Mutations in a minibinder designed against SPT5

The target was transcription elongation factor SPT5.

Target sequence: GSSGSSGMSRGRGRRDNELIGQTVRISQGPYKGYIGVVKDATESTARVELHSTCQTISVDRQRLTTVGSRR

Starting minibinder: PPIPERYIRMLEELVDAPDNPEARIRVFLKYGGENAEEIERAMRESVRELPNGPPEMLRHTFIVDFAEIMGLSVQEMLRAYRRVKARKAAQ

The predicted pose of the binder on its target:
């Protein structure tokens, strides 16, 4: 990351950037089956923007399966 | 890498298909080739697991199922779908 270009990166809580930008499918819960893009993530939760509704929701990371990866 | 033209056609047919899961599944099977049985099985399982799923949510789920089985980029297929919808809405 670049230092000094944005102080907002200082919020170094439990964010996990490996999911950010990934397309995911929700595997459980009220949004089961929905497809979206991860906009933000921690160790335990992620914010996902749903393609079908254009809404962003929070879901457990354990309920997400990445799609369109090499597998 | 751009999606082959036949799948753009598939997405156009999907947008025009009657608003029920059976009609949507038939569109994908038309383009599934040797993978048609696997595609149908996956999509019927999705319908069974999501009996109250809104139609547009199911369209996205089916696109992902198809892309994964056919070895296509999910991201490019979803992007192509969005472009097809926008084009048809502008007509």
């Amino acid at each position: 990351g670049s230092s000094g270009s944005s102080g907002m990166s200082r919020g170094r809580g439990r964010r996990d950037n490996e999911l950010i930008g990934q397309t995911v499918r929700i595997s459980q819960g009220p949004y089961k089956g929905y497809i979206g893009v991860v906009k933000d993530a921690t160790e335990s939760t992620a914010r996902v923007e749903l393609h079908s509704t254009c809404q962003t929701i929070s879901v457990d990371r354990q309920r997400l399966t990445t799609v369109g990866s090499r597998r | 890498p751009p999606i082959p033209e036949r799948y753009i056609r598939m997405l156009e047919e999907l947008v025009d298909a009657p608003d029920n899961p059976e009609a949507r599944i038939r569109v994908f099977l038309k383009y599934g080739g040797e993978n048609a049985e696997e595609i149908e099985r996956a999509m019927r399982e999705s319908v069974r697991e999501l009996p109250n799923g809104p139609p547009e949510m199911l369209r996205h789920t089916f696109i992902v199922d198809f892309a994964e089985i056919m070895g296509l980029s999910v991201q490019e297929m979803l992007r192509a779908y969005r472009r097809v919808k926008a084009r048809k809405a502008a007509q």

All structures, and every rise or fall in binding, were predicted by computation and were not checked by experiment.

1. The starting sequence served as the working design and received R48K, L50N and M57L. Binder Arg48 had no stable target contact, the loop residue Leu50 lay against target Lys32 and Gly33, and Met57 in helix 4 met target Gly33 and Tyr34. Predicted affinity was much lower, and the mutant was dropped. No reliable complex was modelled. A polar asparagine may have been a poor replacement for leucine's nonpolar surface, although the three effects could not be separated.

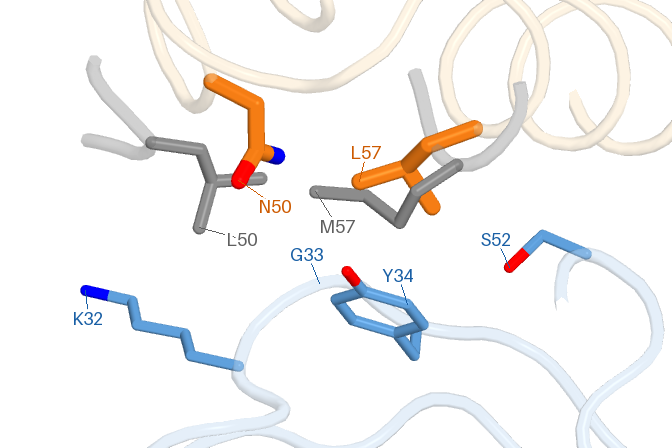
M57L and L50N near target Lys32, Gly33, Tyr34 and Ser52, with old side chains in gray, new ones in orange and target residues in blue. Throughout, dashed lines are the polar contacts of just the one model drawn; the text counts only contacts that most of the models share.

2. H60F and E68K both altered helix 4. Binder His60 had rested on target Ile35, His51 and Ser52, while Glu68 only grazed target Arg25, Val67 and Gly68. The pair gave far lower predicted affinity and no dependable binding geometry. Phenylalanine lacks the ring nitrogens that may suit this partly polar patch, and lysine could have been repelled by target Arg25.

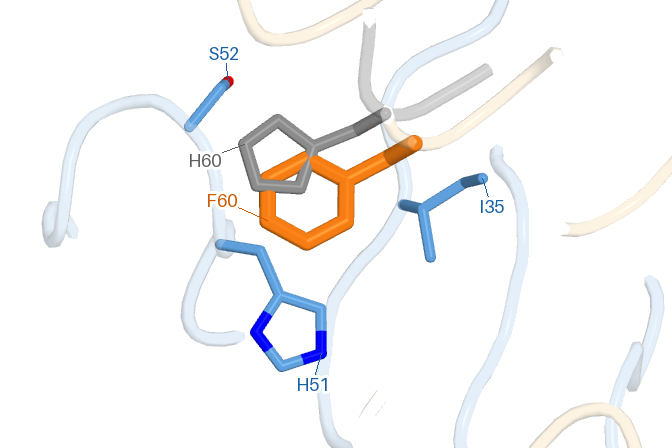
H60F beside target Ile35, His51 and Ser52.

3. P54I and M57V changed the binder residues around target Tyr34: Pro54 touched it from a loop, and Met57 touched both it and target Gly33. Predicted affinity fell sharply. Ile54 scarcely reached the tyrosine, and Val57 kept Tyr34 but lost Gly33; a new contact between binder Leu78 and target His51 did not compensate. Proline both stiffens a loop and sits well against aromatic rings, so its removal may have loosened this edge of the interface.

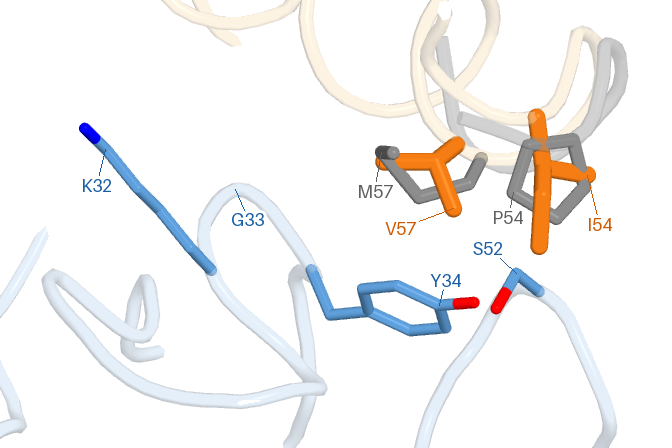
M57V and P54I with target Lys32, Gly33, Tyr34 and Ser52.

4. E49Q was paired with E68K. Binder Glu49, in helix 3, had brushed target Lys32, and Glu68 had lightly contacted target Arg25, Val67 and Gly68. The mutant was much lower in predicted affinity and could not be placed with confidence. Both mutations removed negative charge near basic target residues, suggesting that even peripheral acids contributed electrostatic attraction.

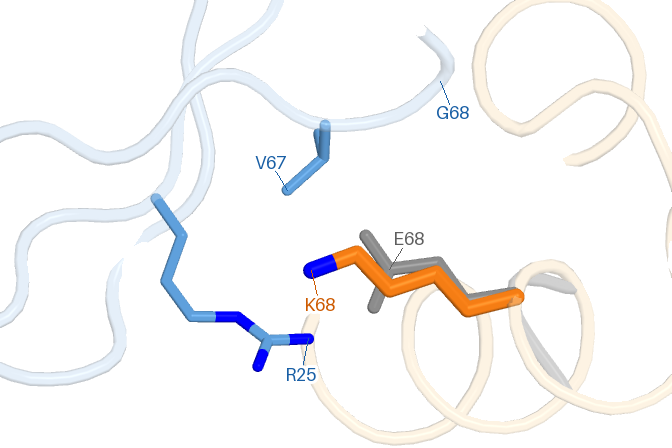
E68K near target Arg25, Val67 and Gly68, with the mutant superimposed on the working design's pose.

5. The next mutant carried P54M and Q75E. Binder Pro54 had lain against target Tyr34, and Gln75, in helix 5, against target Thr23. A large drop in predicted affinity followed, leaving the binding mode uncertain. Methionine could not supply proline's backbone constraint, and glutamate replaced a neutral hydrogen-bond donor with a charge; either might have been responsible.

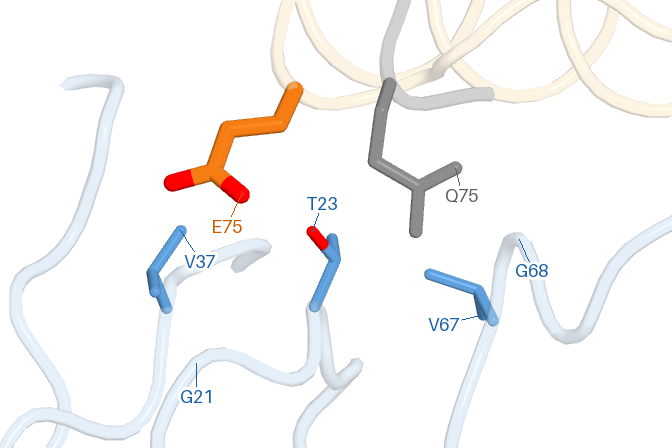
Q75E among target Gly21, Thr23, Val37, Val67 and Gly68.

6. L50A and L78M replaced two binder leucines. Leu50 had covered target Lys32 and Gly33, whereas Leu78, in helix 5, made only marginal contact with target Thr23, Ile35 and His51. Predicted affinity was far lower, with no well-defined complex. Alanine was probably too short to cover the same surface, though the more flexible Met78 may also have had a cost.

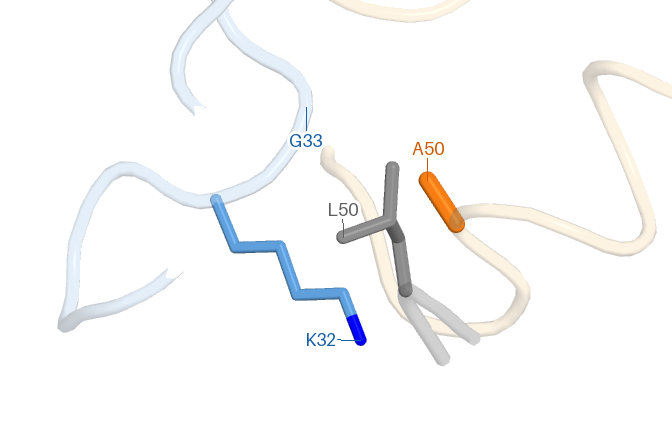
L50A next to target Lys32 and Gly33.

7. E49R, L50M and L78P were introduced together. Binder Glu49 had grazed target Lys32, Leu50 had met target Lys32 and Gly33, and Leu78 had sat at the fringe of target Thr23, Ile35 and His51. The combination greatly lowered predicted affinity, and its orientation on the target was unresolved. Arginine put a positive charge near the target lysine, and proline, lacking a backbone NH, may have disrupted helix 5.

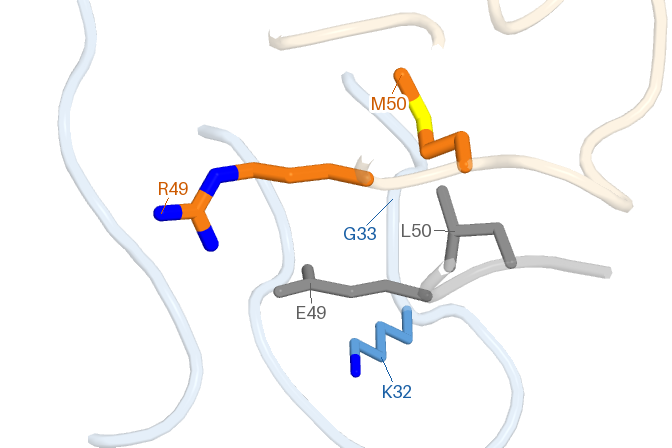
L50M and E49R by target Lys32 and Gly33.

8. This mutant combined E49D, L50F and E56H. Binder Glu49 had lightly touched target Lys32, Leu50 had rested on target Lys32 and Gly33, and Glu56, in helix 4, had contacted target Ser52. Predicted affinity came out much lower, without a trustworthy model of the complex. Phenylalanine retained nonpolar character at position 50, so its shape may have been unsuitable, but the changes to the two glutamates offered other explanations.

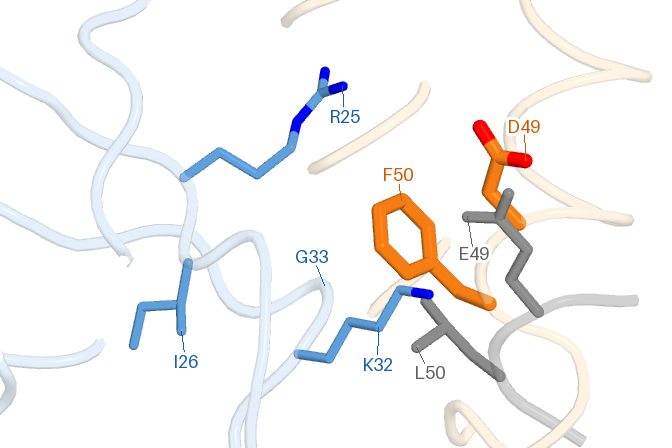
L50F and E49D with target Arg25, Ile26, Lys32 and Gly33.

9. E56D shortened the binder residue that met target Ser52, and V74E replaced a helix 5 valine lying on target Val67 and Gly68. The result was far lower predicted affinity and no credible docked structure. Burying a carboxylate against a nonpolar surface costs it its bound water, which made Glu74 a plausible cause, although Asp56 might also have fallen short of the serine.

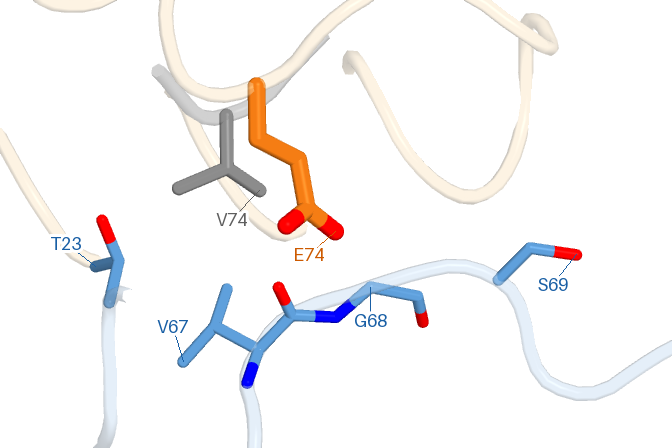
V74E near target Thr23, Val67, Gly68 and Ser69.

10. E49N was tested with D65E. Binder Glu49 had been in glancing contact with target Lys32, and Asp65, in helix 4, had formed a salt bridge with target Arg25. Predicted affinity dropped steeply, and no reliable arrangement emerged. Glutamate preserved the charge at position 65, but its extra methylene may have misplaced the carboxylate, while Asn49 gave up a charge complementary to the target lysine.

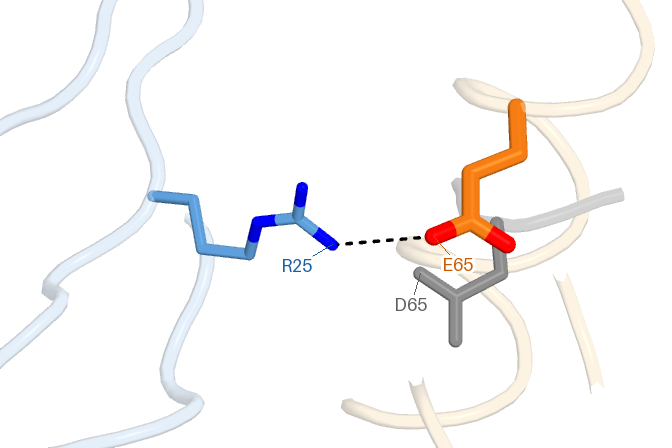
D65E and target Arg25.

11. E49D and M57T each shortened a binder side chain. Glu49 had just reached target Lys32, and Met57 had lain across target Gly33 and Tyr34. For this mutant, predicted affinity was much lower. Asp49 now rested against Lys32, and Thr57 kept Tyr34 and hydrogen-bonded to target Ser52, but lost Gly33. Binder Leu50 also shifted from Lys32 to Tyr34. The new hydrogen bond apparently did not repay the rearranged nonpolar contacts.

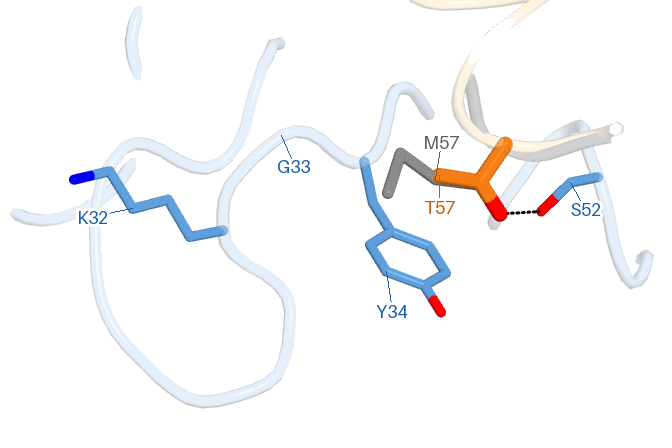
M57T among target Lys32, Gly33, Tyr34 and Ser52.

12. L50Y, M57V and Q75L came next. Binder Leu50 had contacted target Lys32 and Gly33, Met57 target Gly33 and Tyr34, and Gln75 target Thr23. Together they left predicted affinity far lower and the mode of binding undetermined. Tyrosine may have been too bulky for the space leucine occupied, and Leu75 removed a polar group from helix 5. The effect of Val57 could not be distinguished from these.

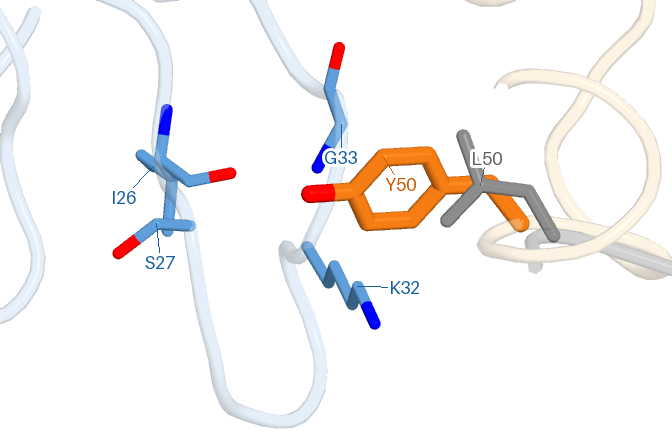
L50Y near target Ile26, Ser27, Lys32 and Gly33, with the mutant overlaid on the working design's pose.

13. The mutations here were P1G, T61N and A86E. Neither binder Pro1 nor Ala86 had a persistent target contact, while Thr61, in helix 4, hydrogen-bonded to the backbone of target Gly33. Predicted affinity was higher, and this mutant became the working design with all three changes. Asn61 kept the backbone bond, added a hydrogen bond to target Arg25 and lay against target Ile35. Binder Leu78 also settled onto target His51. An amide can donate and accept hydrogen bonds through separate atoms, which probably let Asn61 link the two target sites. Gly1 and Glu86 remained off the interface, though indirect effects were not excluded.

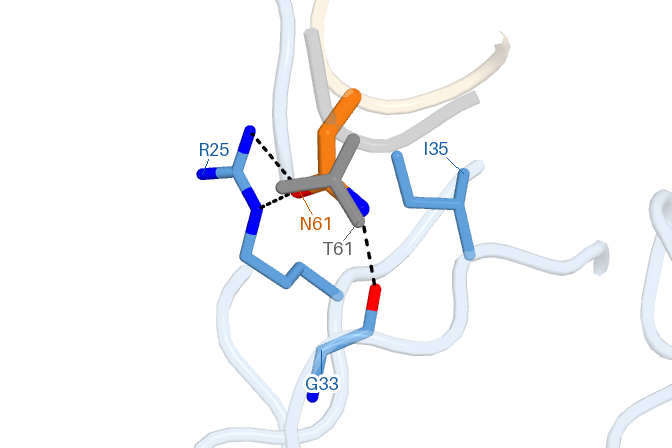
T61N with target Arg25, Gly33 and Ile35.

14. M57Y, H60N and D65Y were made along helix 4 of the new working design. Binder Met57 had met target Gly33 and Tyr34, His60 had contacted target Ile35, His51 and Ser52, and Asp65 had paired with target Arg25. Predicted affinity was greatly reduced, and the complex could not be modelled reliably. The loss of the histidine ring and the salt bridge, or crowding by the tyrosines, could each have contributed.

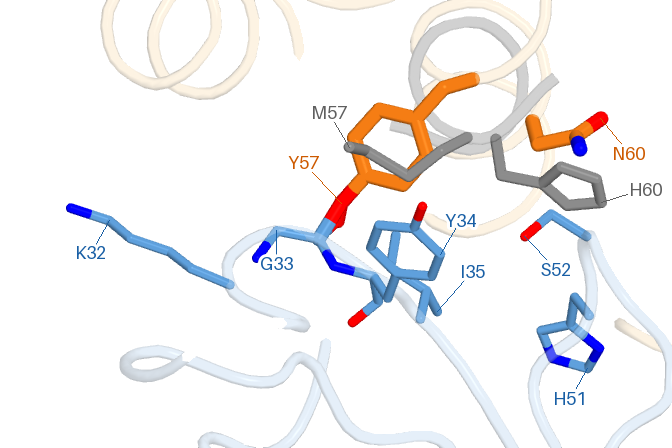
M57Y and H60N near target Lys32, Gly33, Tyr34, Ile35, His51 and Ser52.

15. E56N and L78D replaced binder Glu56, which touched target Ser52, and Leu78, which lay on target His51. The mutant had much lower predicted affinity and no clear placement. Aspartate is short, charged and poor at forming helices, so it probably could not stand in for leucine against the histidine ring. Asn56 also sacrificed both length and charge.

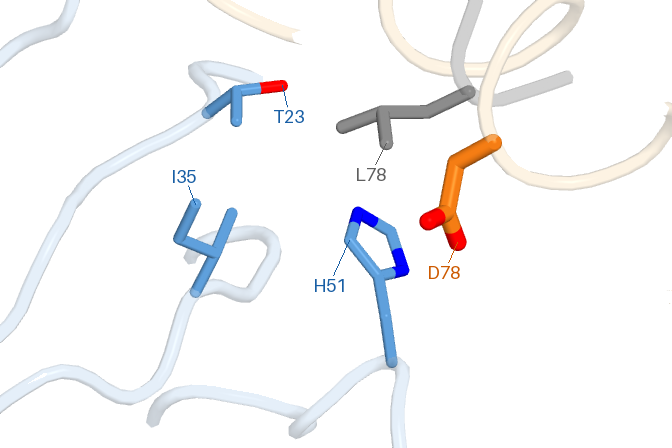
L78D beside target Thr23, Ile35 and His51.

16. Helix 4 received M57F, N61T and E68N. Binder Met57 had rested on target Gly33 and Tyr34. Asn61 had bonded to target Arg25 and the Gly33 backbone while touching target Ile35, and Glu68 by now lay against target Gly68, hydrogen-bonded to its backbone. Predicted affinity was far lower, with no convincing bound structure. The shorter polar groups at 61 and 68 may have missed their partners, and phenylalanine may have crowded the target tyrosine.

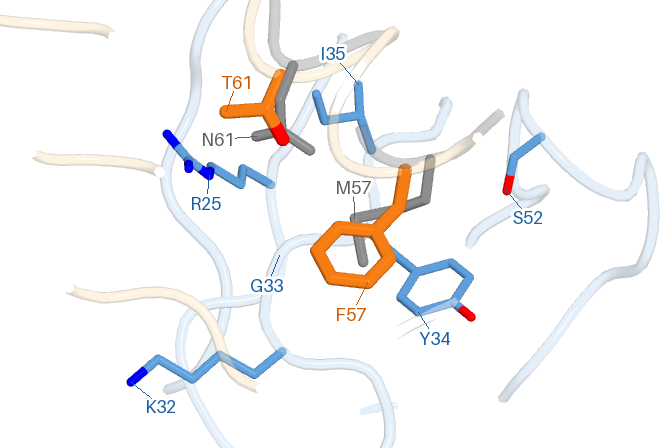
M57F and N61T with target Arg25, Lys32, Gly33, Tyr34, Ile35 and Ser52.

17. G53A was combined with M57V. Binder Gly53, in the loop before helix 4, had no lasting target contact, and Met57 touched target Gly33 and Tyr34. The pair gave higher predicted affinity, and both mutations entered the working design. Val57 kept the same partners and Ala53 gained none, so the contacts did not explain the gain. Both new residues have less conformational freedom and may have reduced the cost of ordering this segment. Valine had also been present in mutants 3 and 12, which suggested that its effect depended on the accompanying residues.

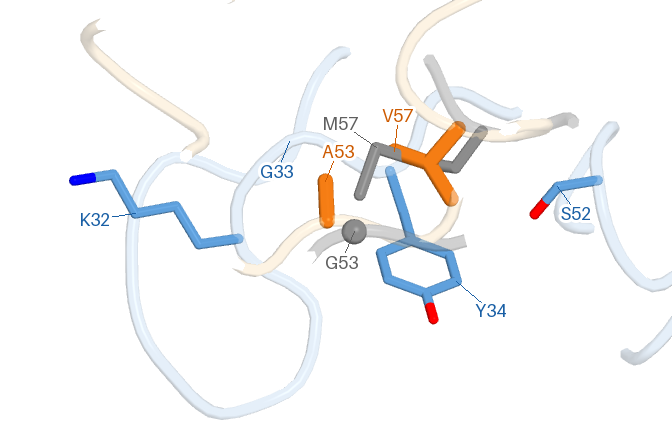
M57V and G53A near target Lys32, Gly33, Tyr34 and Ser52.

18. A23E and R24M changed binder helix 2, where neither original residue steadily touched the target. They were joined by N61T, at the residue linking target Arg25, Gly33 and Ile35. Predicted affinity was lower, and the working design was retained. Glu23 and Met24 stayed off the interface, and Thr61 kept only the Gly33 backbone bond. Binder Pro54 also lost target Tyr34, and Val57 lost target Gly33. This mirrored mutant 13 and supported a role for Asn61, although neither comparison isolated it.

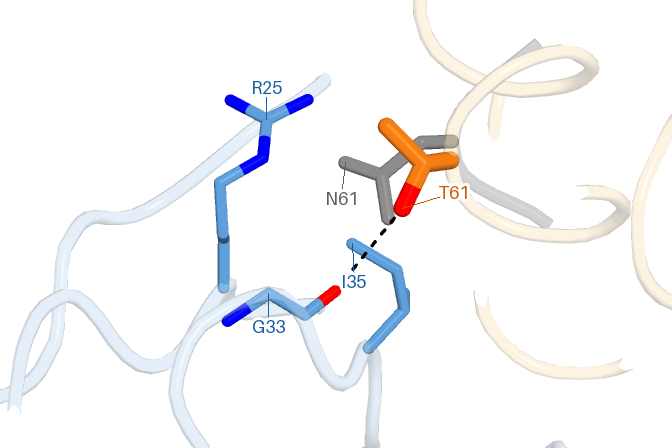
N61T beside target Arg25, Gly33 and Ile35.

19. P54V was paired with N61Q. Binder Pro54 had lain on target Tyr34, while Asn61 had touched target Ile35 and hydrogen-bonded to target Arg25 and the Gly33 backbone. Predicted affinity fell a long way, and no dependable complex was obtained. Glutamine retained the amide but may have been too long to make both bonds, and valine lacked proline's ring.

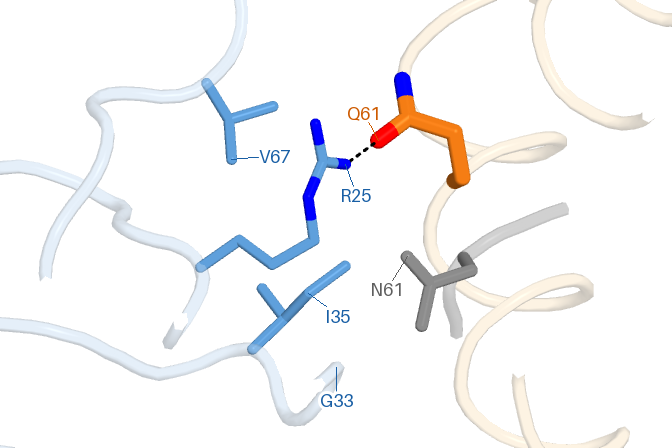
N61Q among target Arg25, Gly33, Ile35 and Val67.

The best design overall was mutant 17, carrying P1G, G53A, M57V, T61N and A86E. Its predicted affinity was much higher than that of the starting minibinder, and its interface was modelled with confidence.

Final sequence: GPIPERYIRMLEELVDAPDNPEARIRVFLKYGGENAEEIERAMRESVRELPNAPPEVLRHNFIVDFAEIMGLSVQEMLRAYRRVKERKAAQ

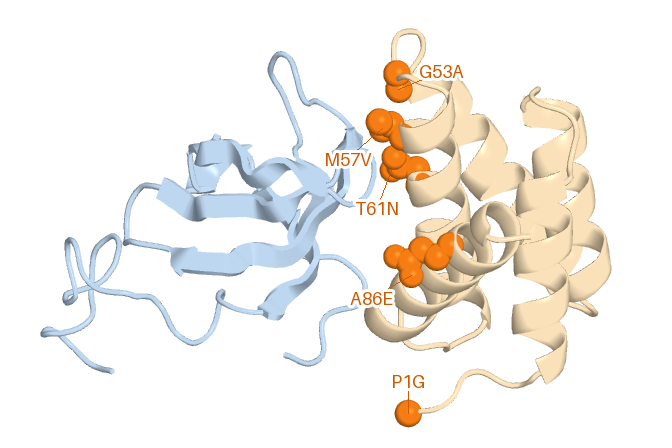
The whole final complex, with the target in pale blue, the binder in pale orange and side chains that differ from the start as orange spheres.

The predictions favored a binder that laid helix 4 across the target strand bearing Gly33, Tyr34 and Ile35. At binder position 61 they favored asparagine, whose short amide reached both target Arg25 and the Gly33 backbone. Around target Lys32, Gly33 and Tyr34 they favored compact nonpolar side chains: binder Leu50, Pro54 and Val57, the last accompanied by Ala53. Binder His60 covered target Ile35, His51 and Ser52, and Glu56 also met Ser52.

Further aliphatic residues completed the interface, with binder Val64 on target Ile35 and Val67, Val74 on target Gly68, and Leu78 on target His51. Binder Glu68 and Gln75 supplied hydrogen bonds to the backbones of target Gly68 and Gly21, respectively. Asp65 was retained, although its salt bridge to target Arg25 was not among the final contacts.

Because mutations were always made in groups, the changes to avoid were inferred from combinations. The predictions disfavored mutants that replaced binder Leu50, Pro54, Glu56, His60 or Asp65, put aromatic rings at 50 or 57, or placed acids at the nonpolar positions 74 and 78. They also disfavored positive charge at binder positions 49 and 68, near target Lys32 and Arg25, and threonine or glutamine in place of Asn61.